The starting design was a nanobody modelled against an SCP2 domain-containing protein from Bacillota.

Target: MTKESIPSAENFFQEYWKDAKTKEDGLAEELCGTLQFDFRPSEDGVFVIRVENGKLLPLERTAVPNPTMSIRVGFPDFYKVKIGEEKFWKLLLFRKVKISGDKSFTKNFAAAGIN

Starting nanobody: QVQLQESGGGLVQAGGSLRLSCAASERTRGIVVVGWFRQGPGKEREFAAAINLRDGTLYYADSVKGRFTISRDNDKNTVYLQMNSLKPDDTAVYYCAAVVKIPGVSNIFGRYKMYWGQGTQVTVSS

The predicted pose of the binder on its target:
């Protein structure tokens, strides 16, 4: 039986960023930093959400040397967590995700719907 | 903050058995899962077994299925790893780990933290 398919990482992040951009006015005016989603070595690659002075910059595809926070994981696992079909704690337990940098940084994006 | 204390390691002959214990500190509310990991000489730390404390679901690495049994003592805040039919390849430092849900954190990536014990040596001789 065919289950619903996982979208491409590109399509997911374009919509994710667009939605966040419509809500950027809720971000702190002095917020600066980079949130990196790293799906390498797969072809899904890297997505970086950059904020400068509370404004989201265009979505970037190039890894940054010292991101404020970086999440390394496979995109299918990431997506399943986002839609509630997988538990994030399982990814931690089975060492399928690595988080580096400021692990609390994403809380600054709650107003923009980035969780 | 969660503190984990392992015990029960030692030297045993191939084919023998050991039982490891992992006792958690009194501030254990919020523990979601407790697991055992092991690190052999020159190897990376690898998953062995885990128990979901909320629903009782058990997880085992393929290399230990049928030989290791994870369980808990509801009254003592303790998780056990019964290791049977031990092989020299099971020689490792065994680490207890706990995944704890941090109250008041809504962000998926910061909601959980993983804590480790200090490890206990298990040596299986031929």
């Amino acid at each position: 039986m065919t289950k619903e398919s996982i979208p491409s990482a590109e399509n997911f992040f374009q919509e994710y960023w667009k939605d966040a951009k419509t809500k950027e006015d809720g971000l702190a005016e002095e917020l600066c930093g980079t949130l990196q989603f790293d799906f390498r070595p797969s072809e899904d690659g890297v997505f970086v959400i950059r904020v400068e002075n509370g404004k989201l910059l265009p979505l970037e595809r190039t890894a940054v040397p010292n991101p404020t926070m970086s999440i390394r994981v496979g995109f299918p696992d990431f997506y399943k967590v986002k839609i509630g079909e997988e538990k994030f704690w399982k990814l931690l337990l089975f060492r399928k995700v690595k988080i580096s940098g400021d692990k609390s940084f994403t809380k600054n994006f709650a107003a923009a719907g980035i969780n | 903050q969660v503190q984990l204390q392992e015990s029960g390691g030692g030297l045993v002959q191939a084919g023998g058995s050991l039982r490891l214990s992992c006792a958690a500190s009194e501030r254990t509310r919020g523990i979601v899962v407790v697991g055992w990991f092991r690190q052999g000489p020159g190897k990376e730390r690898e998953f062995a077994a885990a128990i979901n404390l909320r629903d009782g679901t058990l997880y085992y690495a393929d290399s230990v299925k049928g030989r290791f049994t994870i369980s808990r003592d509801n009254d003592k805040n303790t998780v056990y790893l019964q290791m049977n039919s031990l092989k020299p390849d099971d020689t490792a430092v065994y680490y207890c780990a706990a995944v704890v849900k941090i109250p008041g954190v809504s962000n998926i990536f910061g909601r959980y933290k993983m804590y480790w014990g200090q490890g206990t040596q298990v040596t299986v001789s031929s």

Residues are numbered sequentially along each chain, not by an antibody scheme. Every structure and outcome here reflects how a prediction model saw the interface, and none was measured in a lab.

The nanobody lay across the target's helical F88, W89, L93 and F94, meeting them with all three CDRs and nearby framework. From CDR3, F109 reached the target's I71, F78, F88 and N115, while N107 hydrogen-bonded to target T106. This design was the first template, and each mutant was built on, and compared with, the best design so far.

V33Y gave a large predicted loss. The CDR1 valine had rested against the target's W89 and L93, whereas the tyrosine mutant could not be placed with confidence. A bulky ring may not fit between the loop and the helix.

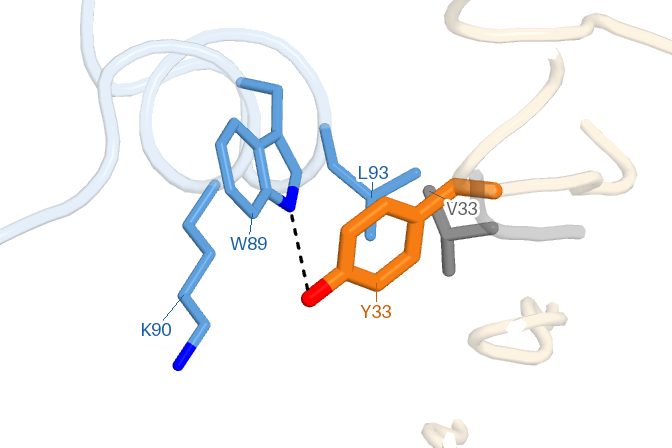
V33Y near target W89, K90 and L93, with the old side chain gray, the new one orange and target residues blue. The close-ups each come from a single predicted structure, whose polar contacts are dashed; the text counts only contacts that most of the models share.

With V32T, computed binding went down. This CDR1 valine had touched the target's W89, and the mutant had no reliable pose. Threonine keeps the shape but swaps a methyl for a hydroxyl, so the site probably prefers a nonpolar group.

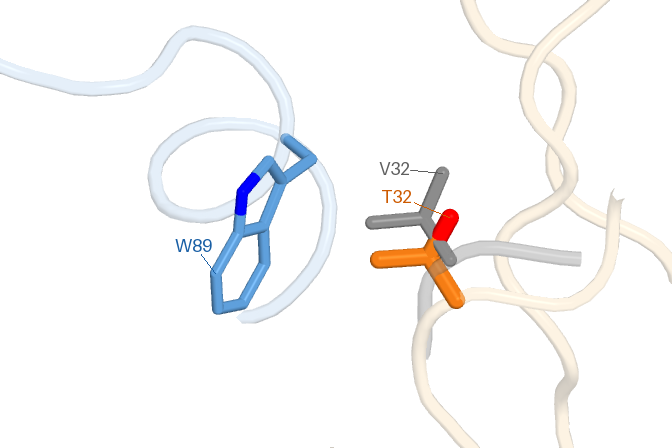
V32T beside target W89.

Y59T was less likely to bind, by the model. The CDR2 tyrosine had leaned on the target's F94, and without it the docking became uncertain. Threonine was presumably too short to replace that ring-to-ring contact.

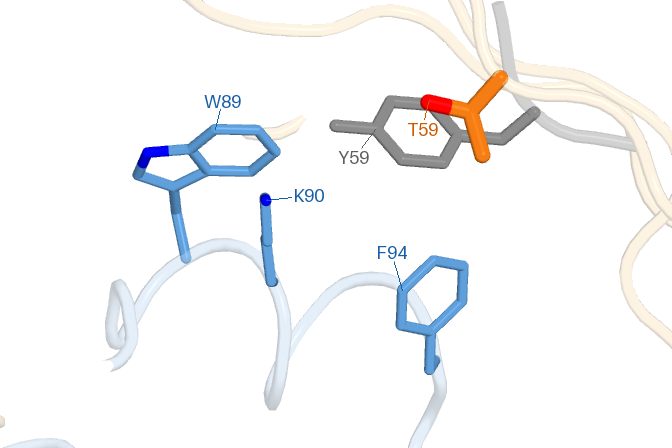
Y59T with target W89, K90 and F94.

F109N brought a predicted loss. The CDR3 phenylalanine had sat among the target's I71, F78, F88 and N115, and the model settled on no convincing arrangement for the mutant. A small amide would likely leave this mostly hydrophobic pocket underfilled.

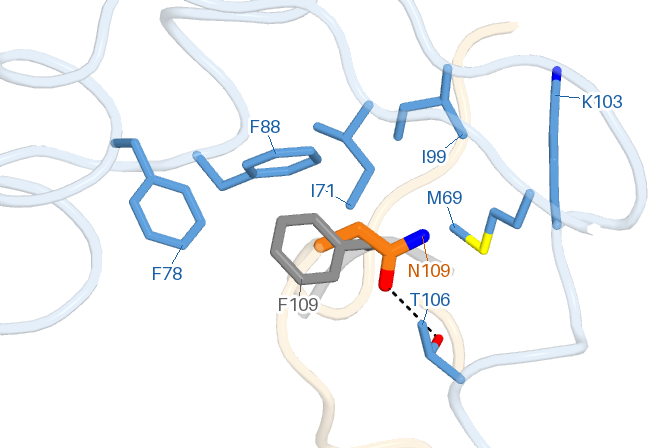
F109N among target M69, I71, F78, F88 and I99.

V33P raised computed binding. Proline kept the valine's contacts with target W89 and L93, and the binder's V99 newly reached target L92. The compact, nonpolar ring may have steadied CDR1 without crowding the helix. This mutant became the template.

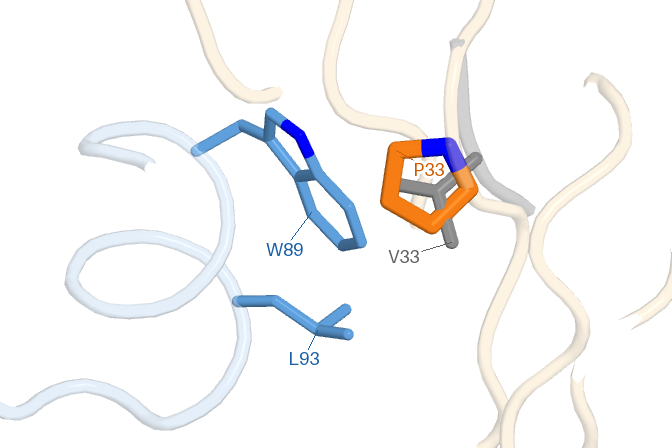
V33P against target W89 and L93.

I108W left computed binding about level. In CDR3, isoleucine had touched the target's V81; tryptophan added F78, K82 and F88, and the binder's F109 picked up target T106. The wider contact brought no clear benefit, and the mutation was not kept.

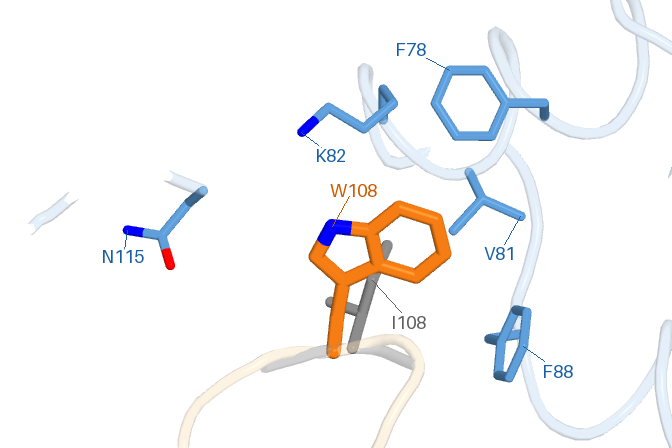
I108W with target F78, V81, K82 and F88.

G110E produced a predicted gain. The CDR3 glycine had no steady partner, but glutamate lay against the target's K103 and S104. The binder's N107 gained target K107, while F109 traded target F78 for M69 and I99. An acid plausibly suits this lysine-bearing edge, though the shift of the neighbors may also have helped. The template became V33P+G110E.

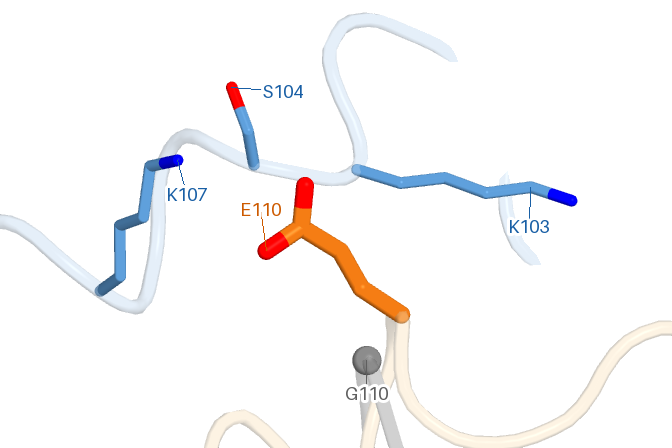
G110E near target K103, S104 and K107.

P33N sent computed binding sharply down. Asparagine still met the target's W89 and L93, but the binder's N52 and V99 lost W89, and framework R45 lost its backbone hydrogen bond with target R95. A polar amide in place of the rigid proline seems to have unsettled the surrounding interface.

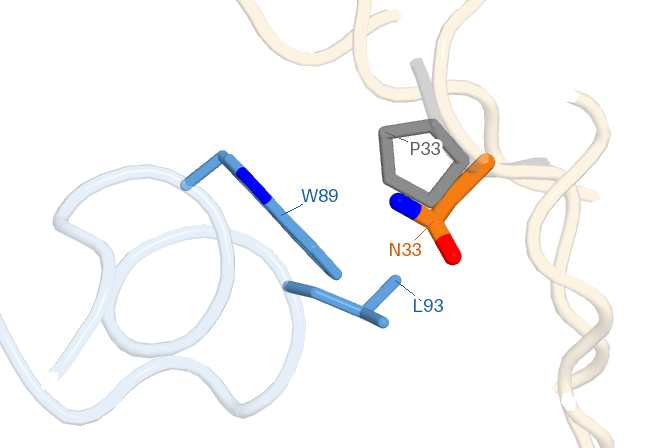
P33N against target W89 and L93.

V99P was far less likely to bind, by the model. At the base of CDR3, proline touched target W89, L92 and L93 just as valine had. Elsewhere, the binder's N52, N107 and F109 lost target W89, K107 and M69, respectively. Proline restricts the backbone and removes its amide hydrogen, which may have distorted the loop.

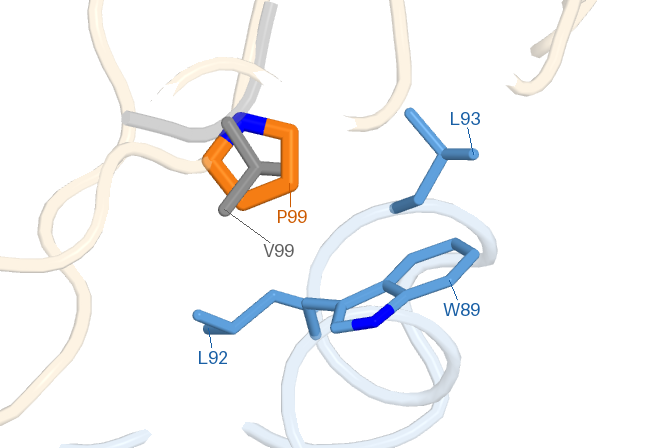
V99P with target W89, L92 and L93.

For Y112N the result was a predicted loss. The CDR3 tyrosine had covered target W89 and L92, while asparagine met F88 and W89. Neighboring contacts shifted: the binder's I108 and F109 gained target V81 and F78, and E110 hydrogen-bonded to target T106, but N107 lost K107 and F109 lost M69 and T106. The ring probably helped seat the loop on the helix.

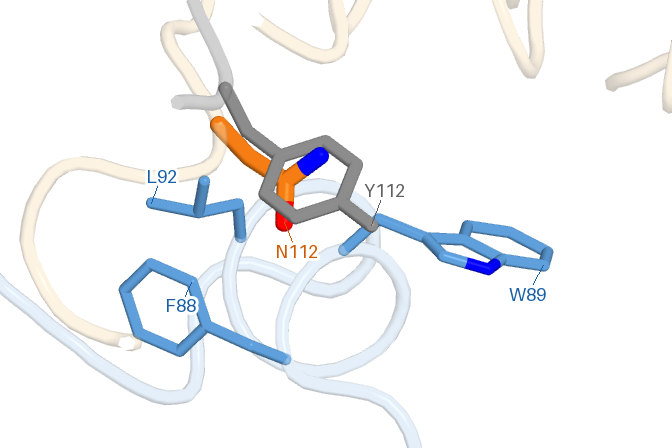
Y112N beside target F88, W89 and L92.

Computed binding fell steeply with P33Y. Proline's fit against target W89 and L93 gave way to an uncertain pose. Tyrosine had now fared badly here on two templates, supporting the idea that space was tight.

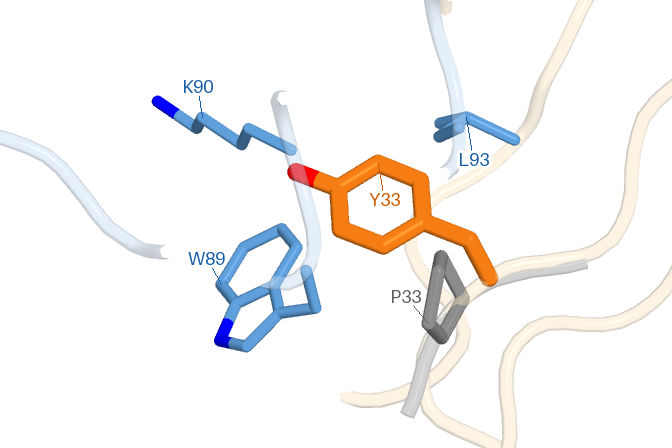
P33Y near target W89, K90 and L93.

I108W, tried on the V33P+G110E template, lowered computed binding. Both side chains touched only the target's F88, so the broader reach seen earlier was absent. The contacts did not explain the drop, but the effect of this mutation evidently depended on its background.

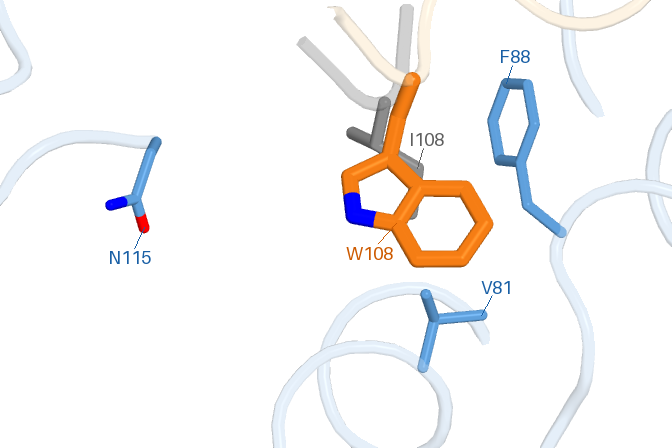
I108W with target V81, F88 and N115.

Y112F was predicted to be roughly neutral. Phenylalanine retained the tyrosine's contacts with target W89 and L92 and added F88. Set beside Y112N, this suggested that the ring mattered and the hydroxyl was dispensable. The template kept its tyrosine.

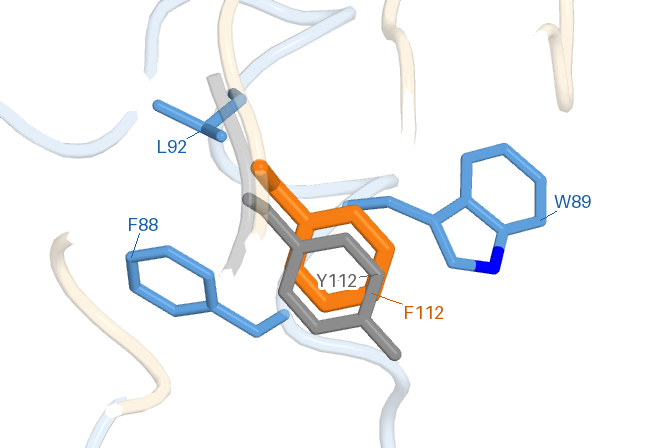
Y112F beside target F88, W89 and L92.

I108M was about as likely to bind as the template, by the model. Methionine touched the target's V81 where isoleucine had touched F88. One hydrophobic contact apparently stood in for another, and the mutation was dropped.

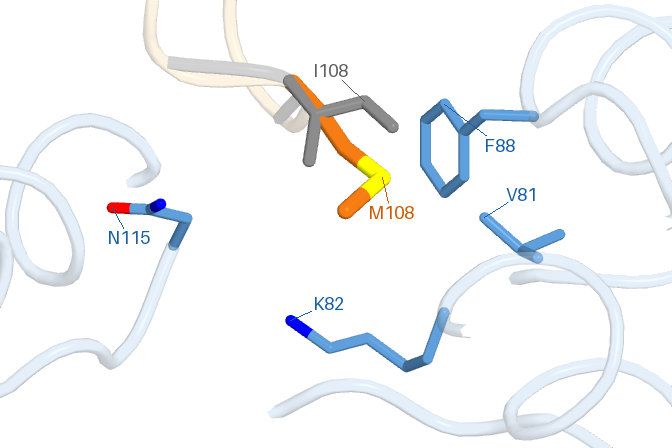
I108M with target V81, K82 and F88.

N52S made little difference to computed binding. The CDR2 asparagine had rested on the target's W89, which the shorter serine only grazed. That contact seemed to contribute little, and the template was unchanged.

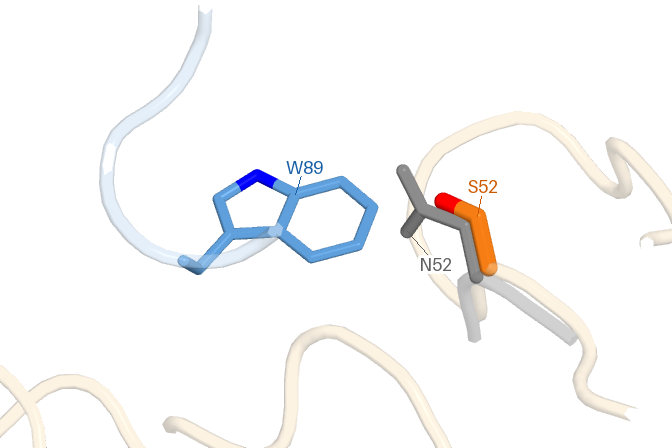
N52S beside target W89.

With F109Y, computed binding went up. Tyrosine preserved the ring's contacts with target M69, I71, F88, I99 and T106, and it also reached N115 and hydrogen-bonded to its backbone. The hydroxyl appeared to add a polar anchor without sacrificing hydrophobic packing, and the mutation was kept.

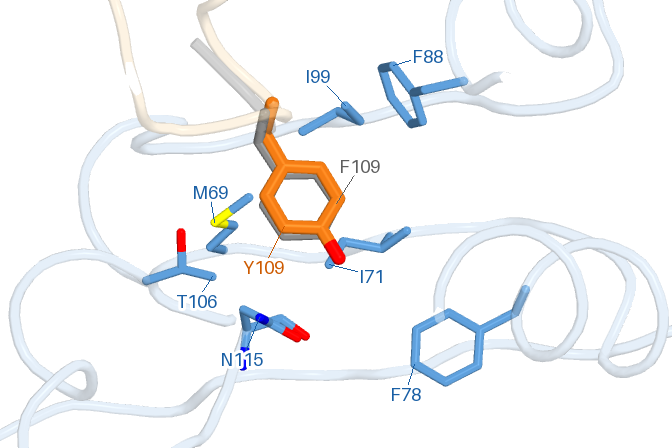
F109Y among target M69, I71, F88, I99, T106 and N115.

The best design overall was V33P+F109Y+G110E, a large predicted gain over the start, with a confidently modelled interface. In that complex, the binder's E110 also formed a salt bridge with target K107.

Final nanobody: QVQLQESGGGLVQAGGSLRLSCAASERTRGIVPVGWFRQGPGKEREFAAAINLRDGTLYYADSVKGRFTISRDNDKNTVYLQMNSLKPDDTAVYYCAAVVKIPGVSNIYERYKMYWGQGTQVTVSS

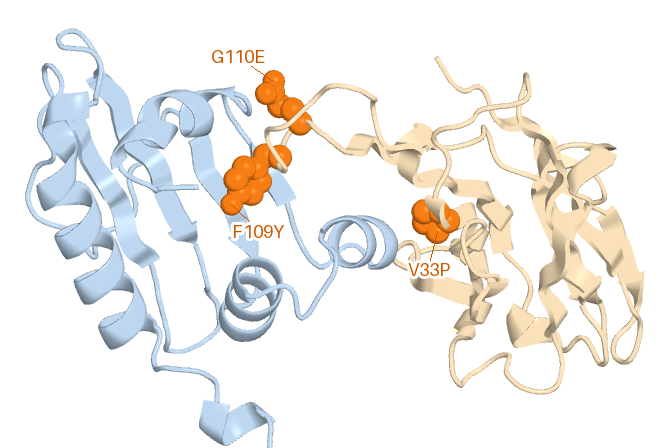
The whole final complex, target pale blue and binder pale orange, with the side chains of V33P+F109Y+G110E as orange spheres.

Taken together, the predictions favored a binder that covers the target's hydrophobic stretch from F88 to F94 with closely fitting side chains. On the binder, that meant valine at 32 and 99, a compact nonpolar residue at 33 (proline did best), and aromatic rings at 59 and 112. The target's pocket around M69, I71, F88 and I99 favored an aromatic at binder position 109, especially a tyrosine able to reach the backbone of target N115. Glutamate at 110 suited the target's K103 and K107. Binder position 52 tolerated serine, and 108 tolerated methionine. The framework contacts around target L93, F94 and R95 were never varied, so their weight remained unknown.

The predictions disfavored tyrosine or asparagine at binder position 33, threonine at 32, small polar replacements for the rings at 59, 109 and 112, and proline at 99. Tryptophan at 108 was neutral at best, even when it touched more of the target.